The target is a helix-turn-helix family protein, and the binder is a nanobody, numbered sequentially along its chain.

Target sequence: MGGVGTGNREGRTVTSEPTLENVRMGDDSKWVPQRVTEADVEIGQALAAARERAGMQVREAAEASGIDKSVVTRIELGQRPCRVAELAALADAYGVDRVALFHAATAEI

Starting nanobody: QLQLVESGGGLVQAGGSMRLSCAASRNFYAYTVGWHRQAPGKQRELVAKIFLTDTDYADSVKGRFTISRDNTKNTVYLQMNSLKVEDTAVYYCAAEHDPLEKSYWGQGTQVTVSS

All structures and binding effects described here are computed predictions, not lab measurements.

## Variant 1: F51->Y

With F51->Y in CDR2, the modelled interaction gets much weaker. The binder's F51 rests against L77, a hydrophobic residue on a target helix. Tyrosine adds a hydroxyl that may be awkward to bury there, though the variant has no reliable pose to confirm this. The starting nanobody remains the working design.

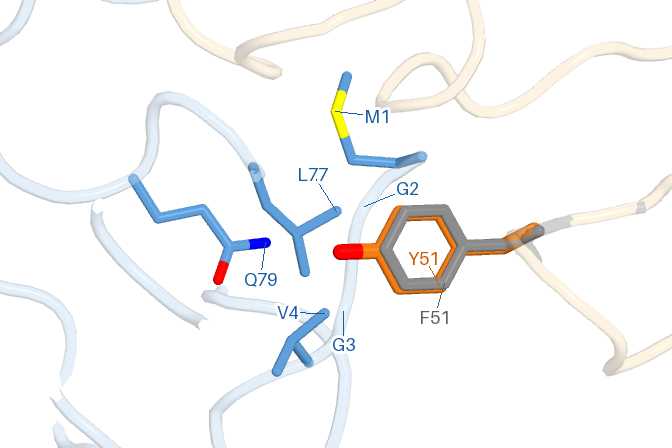
F51->Y overlaid on the earlier pose, with the old side chain gray, the new one orange, and target residues, including L77 and Q79, blue. The close-ups each come from a single predicted structure, whose polar contacts are dashed; a bond that most other predictions lack is treated as absent in the text.

## Variant 2: N27->S + T32->N + Y104->I

N27->S + T32->N + Y104->I weakens the modelled interaction sharply. In the working design, binder N27 lies against target Q45, binder Y104 hydrogen bonds to target E38, and binder T32 has no steady partner. Isoleucine cannot make that hydrogen bond, but with three changes and an uncertain pose, the cause stays open.

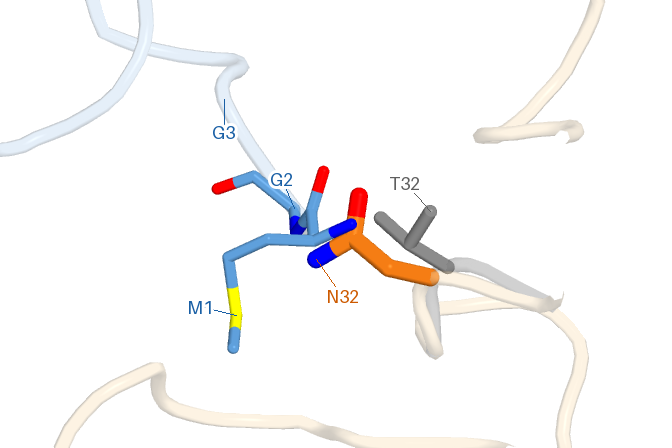
T32->N overlaid on the earlier pose, near target M1, G2 and G3.

## Variant 3: F51->L + E96->D

F51->L + E96->D makes the modelled interaction much stronger, and this becomes the working design. Leucine keeps position 51 hydrophobic but only grazes target L77, while binder D96 makes no lasting contact.

Elsewhere, binder R26 gains a salt bridge to target E108, and binder Y29 settles against target E76. Binder H97 stops packing against target G78, and binder Y104 loses its bond to target E38. A smaller side chain may let the loops seat differently, but neither change can take the credit alone.

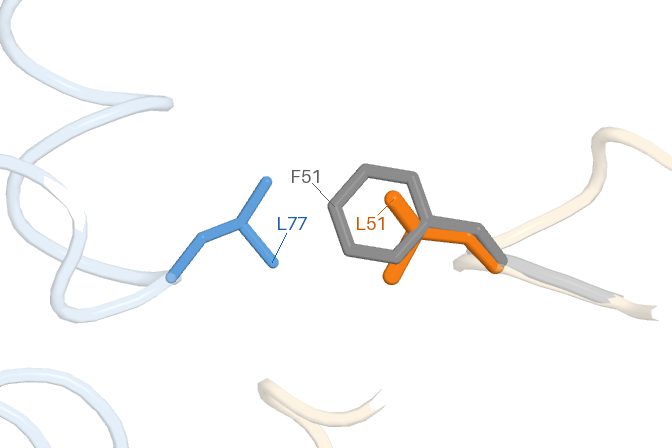
F51->L beside target L77, with the old binder overlaid on the new pose.

## Variant 4: D98->K

The modelled interaction gets stronger with D98->K in CDR3, so the change is carried forward. Contacts don't explain the gain: neither side chain steadily touches the target, and binder Y31 loses its packing against target V41. Swapping a negative charge for a positive one may suit a site that includes the target's acidic E38, E42 and E76.

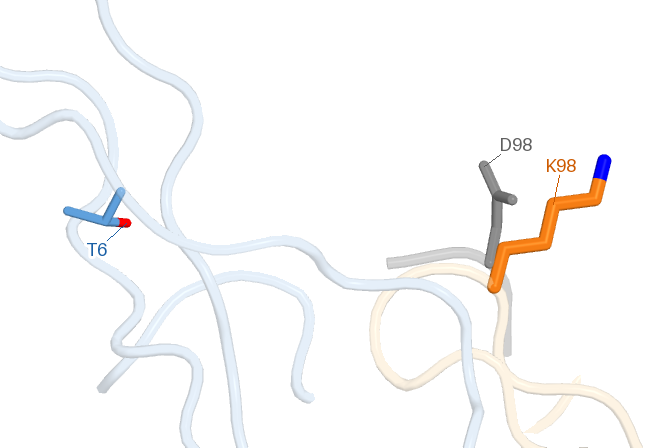
D98->K, shown with target T6.

## Variant 5: Y29->I

Y29->I in CDR1 leaves the modelled interaction much weaker. The tyrosine lies against target A48, E76 and L77, hydrogen bonds to target R51 and E76, and bonds through its backbone to target Q45. Isoleucine, in a shifted pose, merely leans on Q45. It probably lacks the reach and flat face needed to cover this patch.

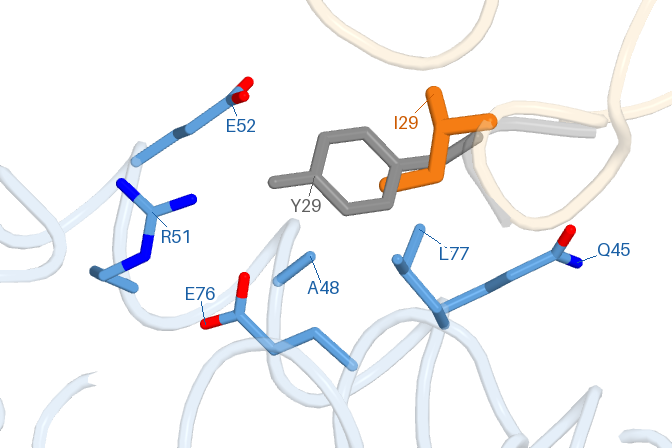
Y29->I among target Q45, A48, R51, E76 and L77.

## Variant 6: A30->I + L100->H + K102->Y

Together, A30->I + L100->H + K102->Y give a far weaker modelled interaction, with no dependable pose. The binder's small A30 fits against target Q45 and L77, where isoleucine may be too bulky. Histidine brings polarity where binder L100 covers target V36, T37, E38 and V41, and tyrosine cannot replace binder K102's salt bridge to target E38. Any of these could contribute.

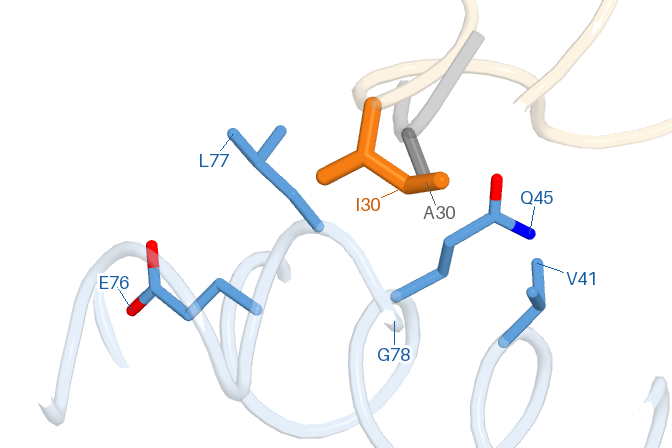
A30->I overlaid on the earlier pose, near target V41, Q45 and L77.

## Variant 7: L52->V

After L52->V in CDR2, the modelled interaction is about the same, and the working design keeps its leucine. The pose moves, and the shorter valine only brushes target L77, where leucine sits snugly. Close packing from this position appears dispensable.

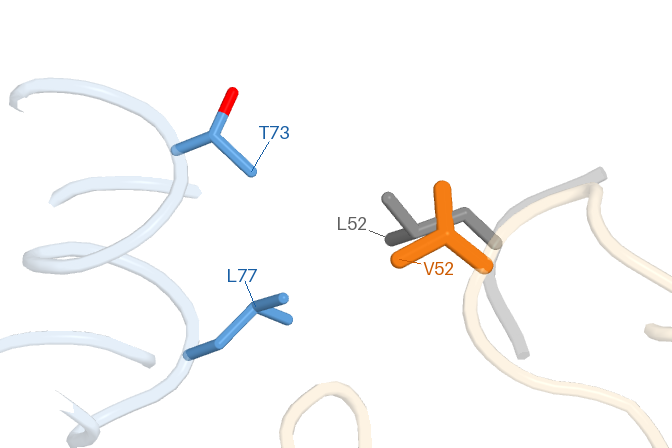
L52->V beside target T73 and L77.

## Variant 8: N27->Y + Y29->S + L52->H

The modelled interaction becomes much weaker with N27->Y + Y29->S + L52->H. Binder Y27 keeps the contacts with target Q45, adds packing against target A49 and hydrogen bonds to target E52. But the pose shifts, binder S29 hardly reaches the patch tyrosine covered, and binder H52 leaves target L77. Given variant 5, losing the ring at 29 is a likely contributor.

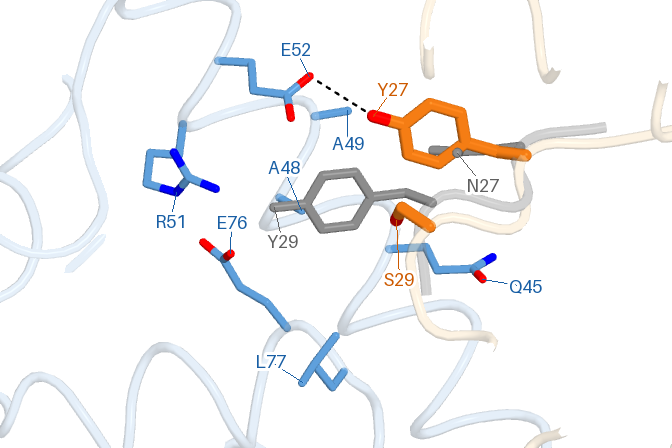
Y29->S and N27->Y, with target Q45, A49, E52 and L77.

## Variant 9: H97->L

H97->L in CDR3 greatly weakens the modelled interaction. The histidine both presses against target V41 and hydrogen bonds to the backbone of target L77. Leucine's side chain cannot hydrogen bond, a plausible cause, although the variant cannot be placed on the target with confidence.

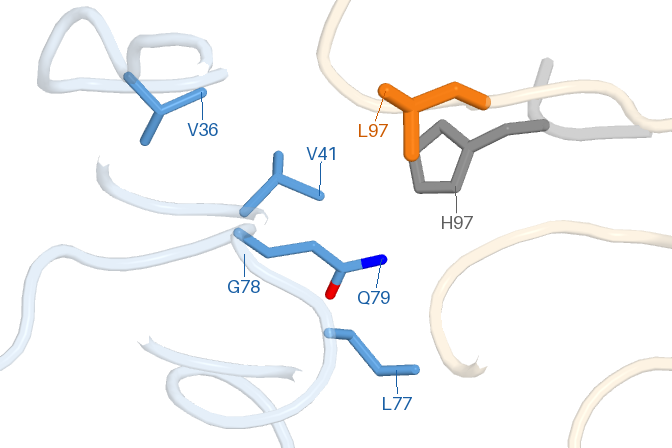
H97->L near target V41, L77 and G78.

## Variant 10: Y29->T

With Y29->T, the modelled interaction gets weaker. Threonine only skims target Q45 and L77, the pose shifts, and binder L100 loses its packing against target V41. A hydroxyl on a short side chain seems a poor substitute for the whole tyrosine.

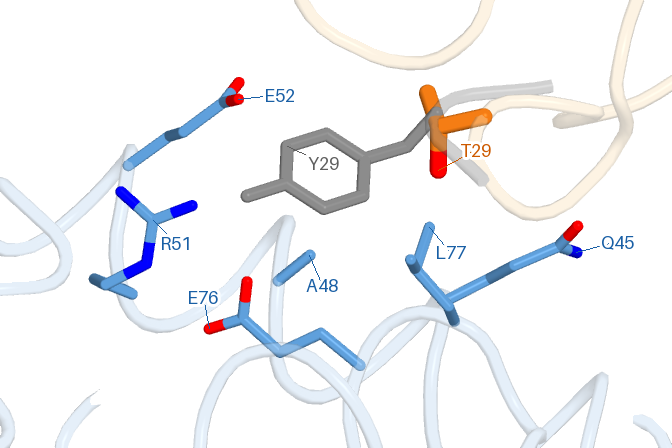
Y29->T, with target Q45, A48, E76 and L77.

## Variant 11: L100->Y + E101->K

L100->Y + E101->K produces a much weaker modelled interaction. Binder Y100 gains a hydrogen bond to target E38 but gives up target V36, while binder K101 just grazes target V14. The larger ring may force the accompanying shift in pose, though the two changes cannot be separated.

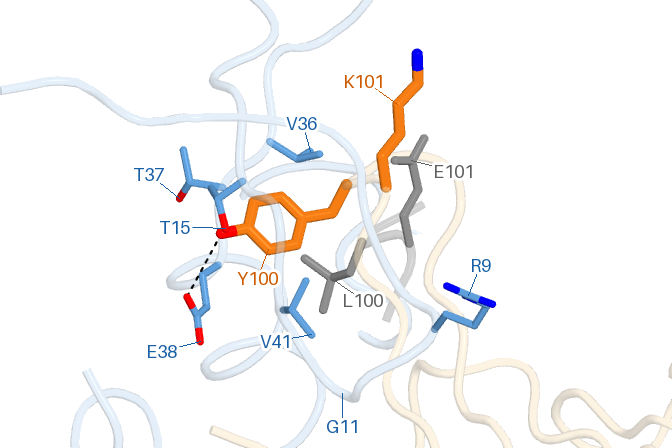
L100->Y + E101->K, with target V36, T37, E38 and V41.

## Variant 12: P99->S + E101->W

The modelled interaction weakens steeply with P99->S + E101->W. Serine, like proline, touches the target only lightly around V36 and Q79. Binder W101 finds target T19, but the pose shifts and binder L51 loses its packing against target L77. Losing proline's rigidity or adding tryptophan's bulk could have reshaped CDR3.

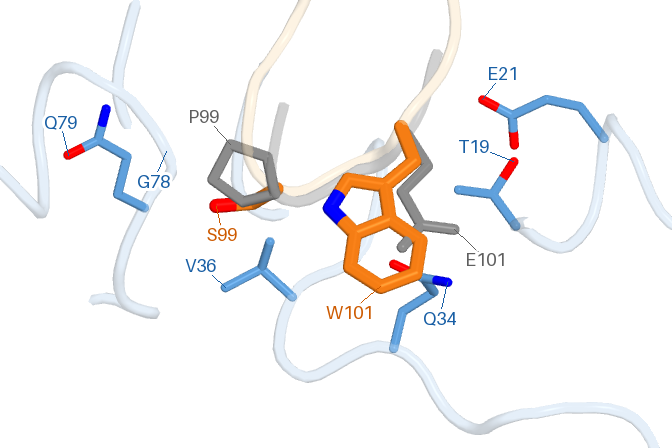
P99->S + E101->W near target T19, V36 and Q79, with the old binder overlaid on the new pose.

## Variant 13: L100->V

L100->V leaves the modelled interaction essentially unchanged and is not carried forward. Valine no longer packs against target E38 but still covers target V36, T37 and V41. A smaller aliphatic side chain appears sufficient for this partly hydrophobic patch.

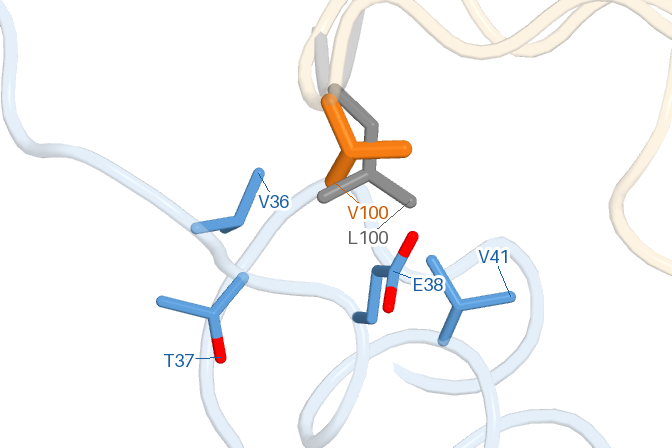
L100->V against target V36, T37, E38 and V41.

## Variant 14: R26->Y + L52->F + E101->Q

R26->Y + L52->F + E101->Q makes the modelled interaction far weaker, and no trustworthy pose emerges. Tyrosine removes the charge behind binder R26's salt bridges to target E42 and E108. Phenylalanine also adds bulk beside target L77, while binder E101 has no steady contact to lose. The missing salt bridges are a reasonable suspect.

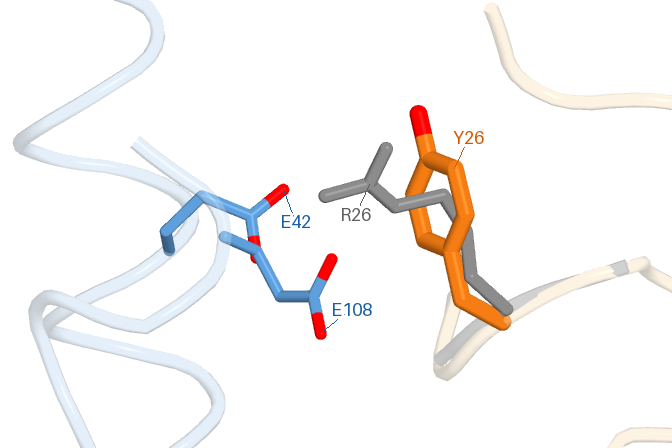
R26->Y overlaid on the earlier pose, near target E42 and E108.

## Variant 15: R26->H

On its own, R26->H in CDR1 makes the modelled interaction weaker. The salt bridges to target E42 and E108 disappear, histidine finds no steady partner, and the pose moves. Shorter and mostly neutral, it probably serves these glutamates less well than arginine.

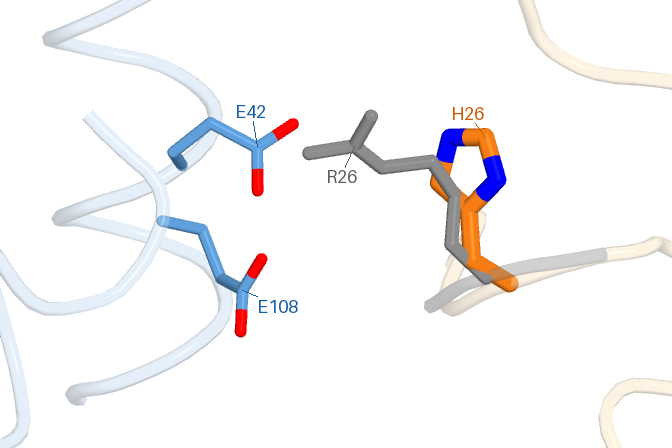
R26->H, with target E42 and E108.

## Variant 16: Y29->N

A much weaker modelled interaction follows Y29->N. Asparagine retains only a faint touch on target L77. As the pose shifts, neighboring binder A30 also loses its backbone bond and packing with target Q45, suggesting that the tyrosine helps position this stretch of CDR1.

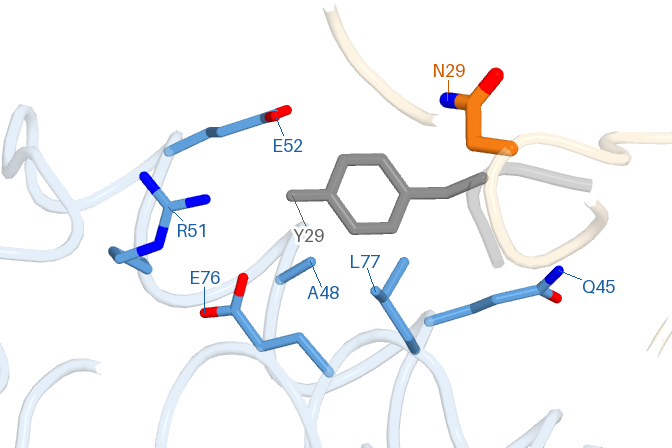
Y29->N among target Q45, A48, E76 and L77.

## Variant 17: N27->Y + L52->E

With N27->Y + L52->E, the modelled interaction gets weaker. Binder Y27 again keeps target Q45 and adds target A49 and E52, and the binder's new glutamate still lies against target L77. These contacts don't explain the loss, though placing a charge against a hydrophobic leucine may be costly.

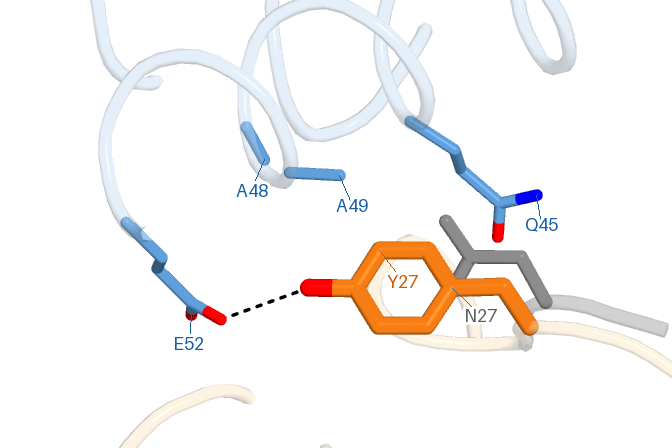
N27->Y beside target Q45, A48, A49 and E52.

## Variant 18: L52->A + D96->E + E101->R

L52->A + D96->E + E101->R makes the modelled interaction stronger and becomes the working design. Binder A52 only brushes target L77, and positions 96 and 101 have no steady contact before or after. Framework N71 gains a hydrogen bond to target E52, and binder H97 gains one to the backbone of target G78. Binder Y29 loses its bonds to target R51 and E76, along with its packing against E76.

Extra positive charge may suit the acidic site, but no single change is isolated, and variant 11 fares badly despite a lysine at 101.

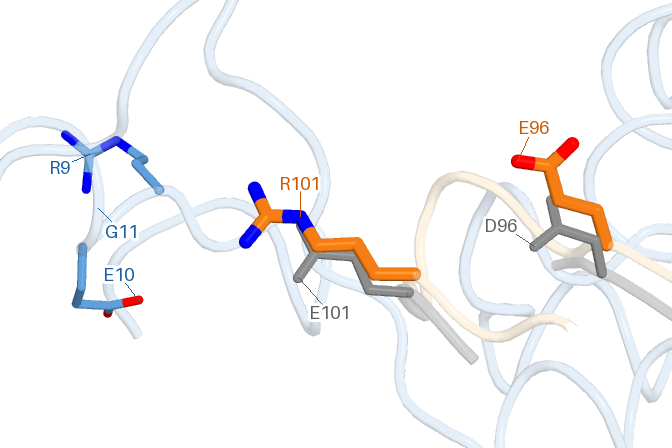
E101->R and D96->E, with target R9, E10 and G11.

## The resulting design

Variant 18 is the best overall, with a much stronger modelled interaction than the start. It carries F51->L + L52->A + D98->K + E101->R, and position 96 is back to glutamate.

Final nanobody: QLQLVESGGGLVQAGGSMRLSCAASRNFYAYTVGWHRQAPGKQRELVAKILATDTDYADSVKGRFTISRDNTKNTVYLQMNSLKVEDTAVYYCAAEHKPLRKSYWGQGTQVTVSS

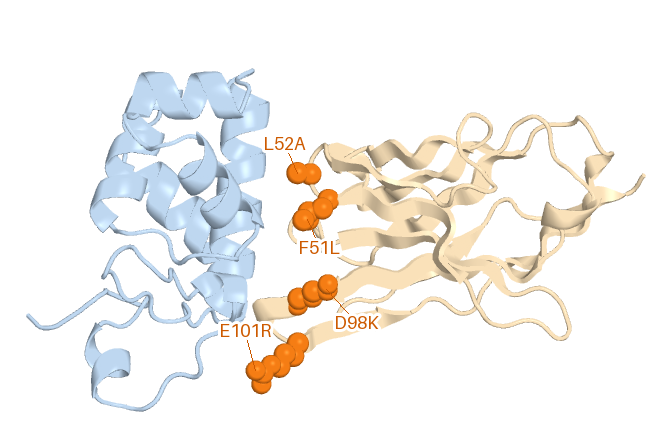
The final complex, with the target pale blue, the binder pale orange, and side chains that differ from the start as orange spheres.

## What this target wants

The predictions favor a CDR1 whose backbone hydrogen bonds to target Q45 from positions 27, 29 and 30, with arginine at 26 reaching target E42. Tyrosine at 29 beats every replacement tried. Its packing against target A48 and L77 may matter more than its bonds to target R51 and E76, which the best design lacks.

In CDR3, they favor histidine at 97 to meet target V41 and the backbone of target L77 and G78, and leucine or valine at 100. The best design also keeps a small alanine at 30, leucine at 51 against target L77, and lysine at 102 paired with target E38. Position 52 can be small, and a more positive CDR3 appears helpful, most clearly at 98.

The changes to avoid are a smaller side chain at 29, tyrosine at 51, leucine at 97 and loss of the positive charge at 26. New contacts alone are a poor guide: aromatic residues at 27, 100 and 101 each add some, yet every combination containing them has a weaker modelled interaction.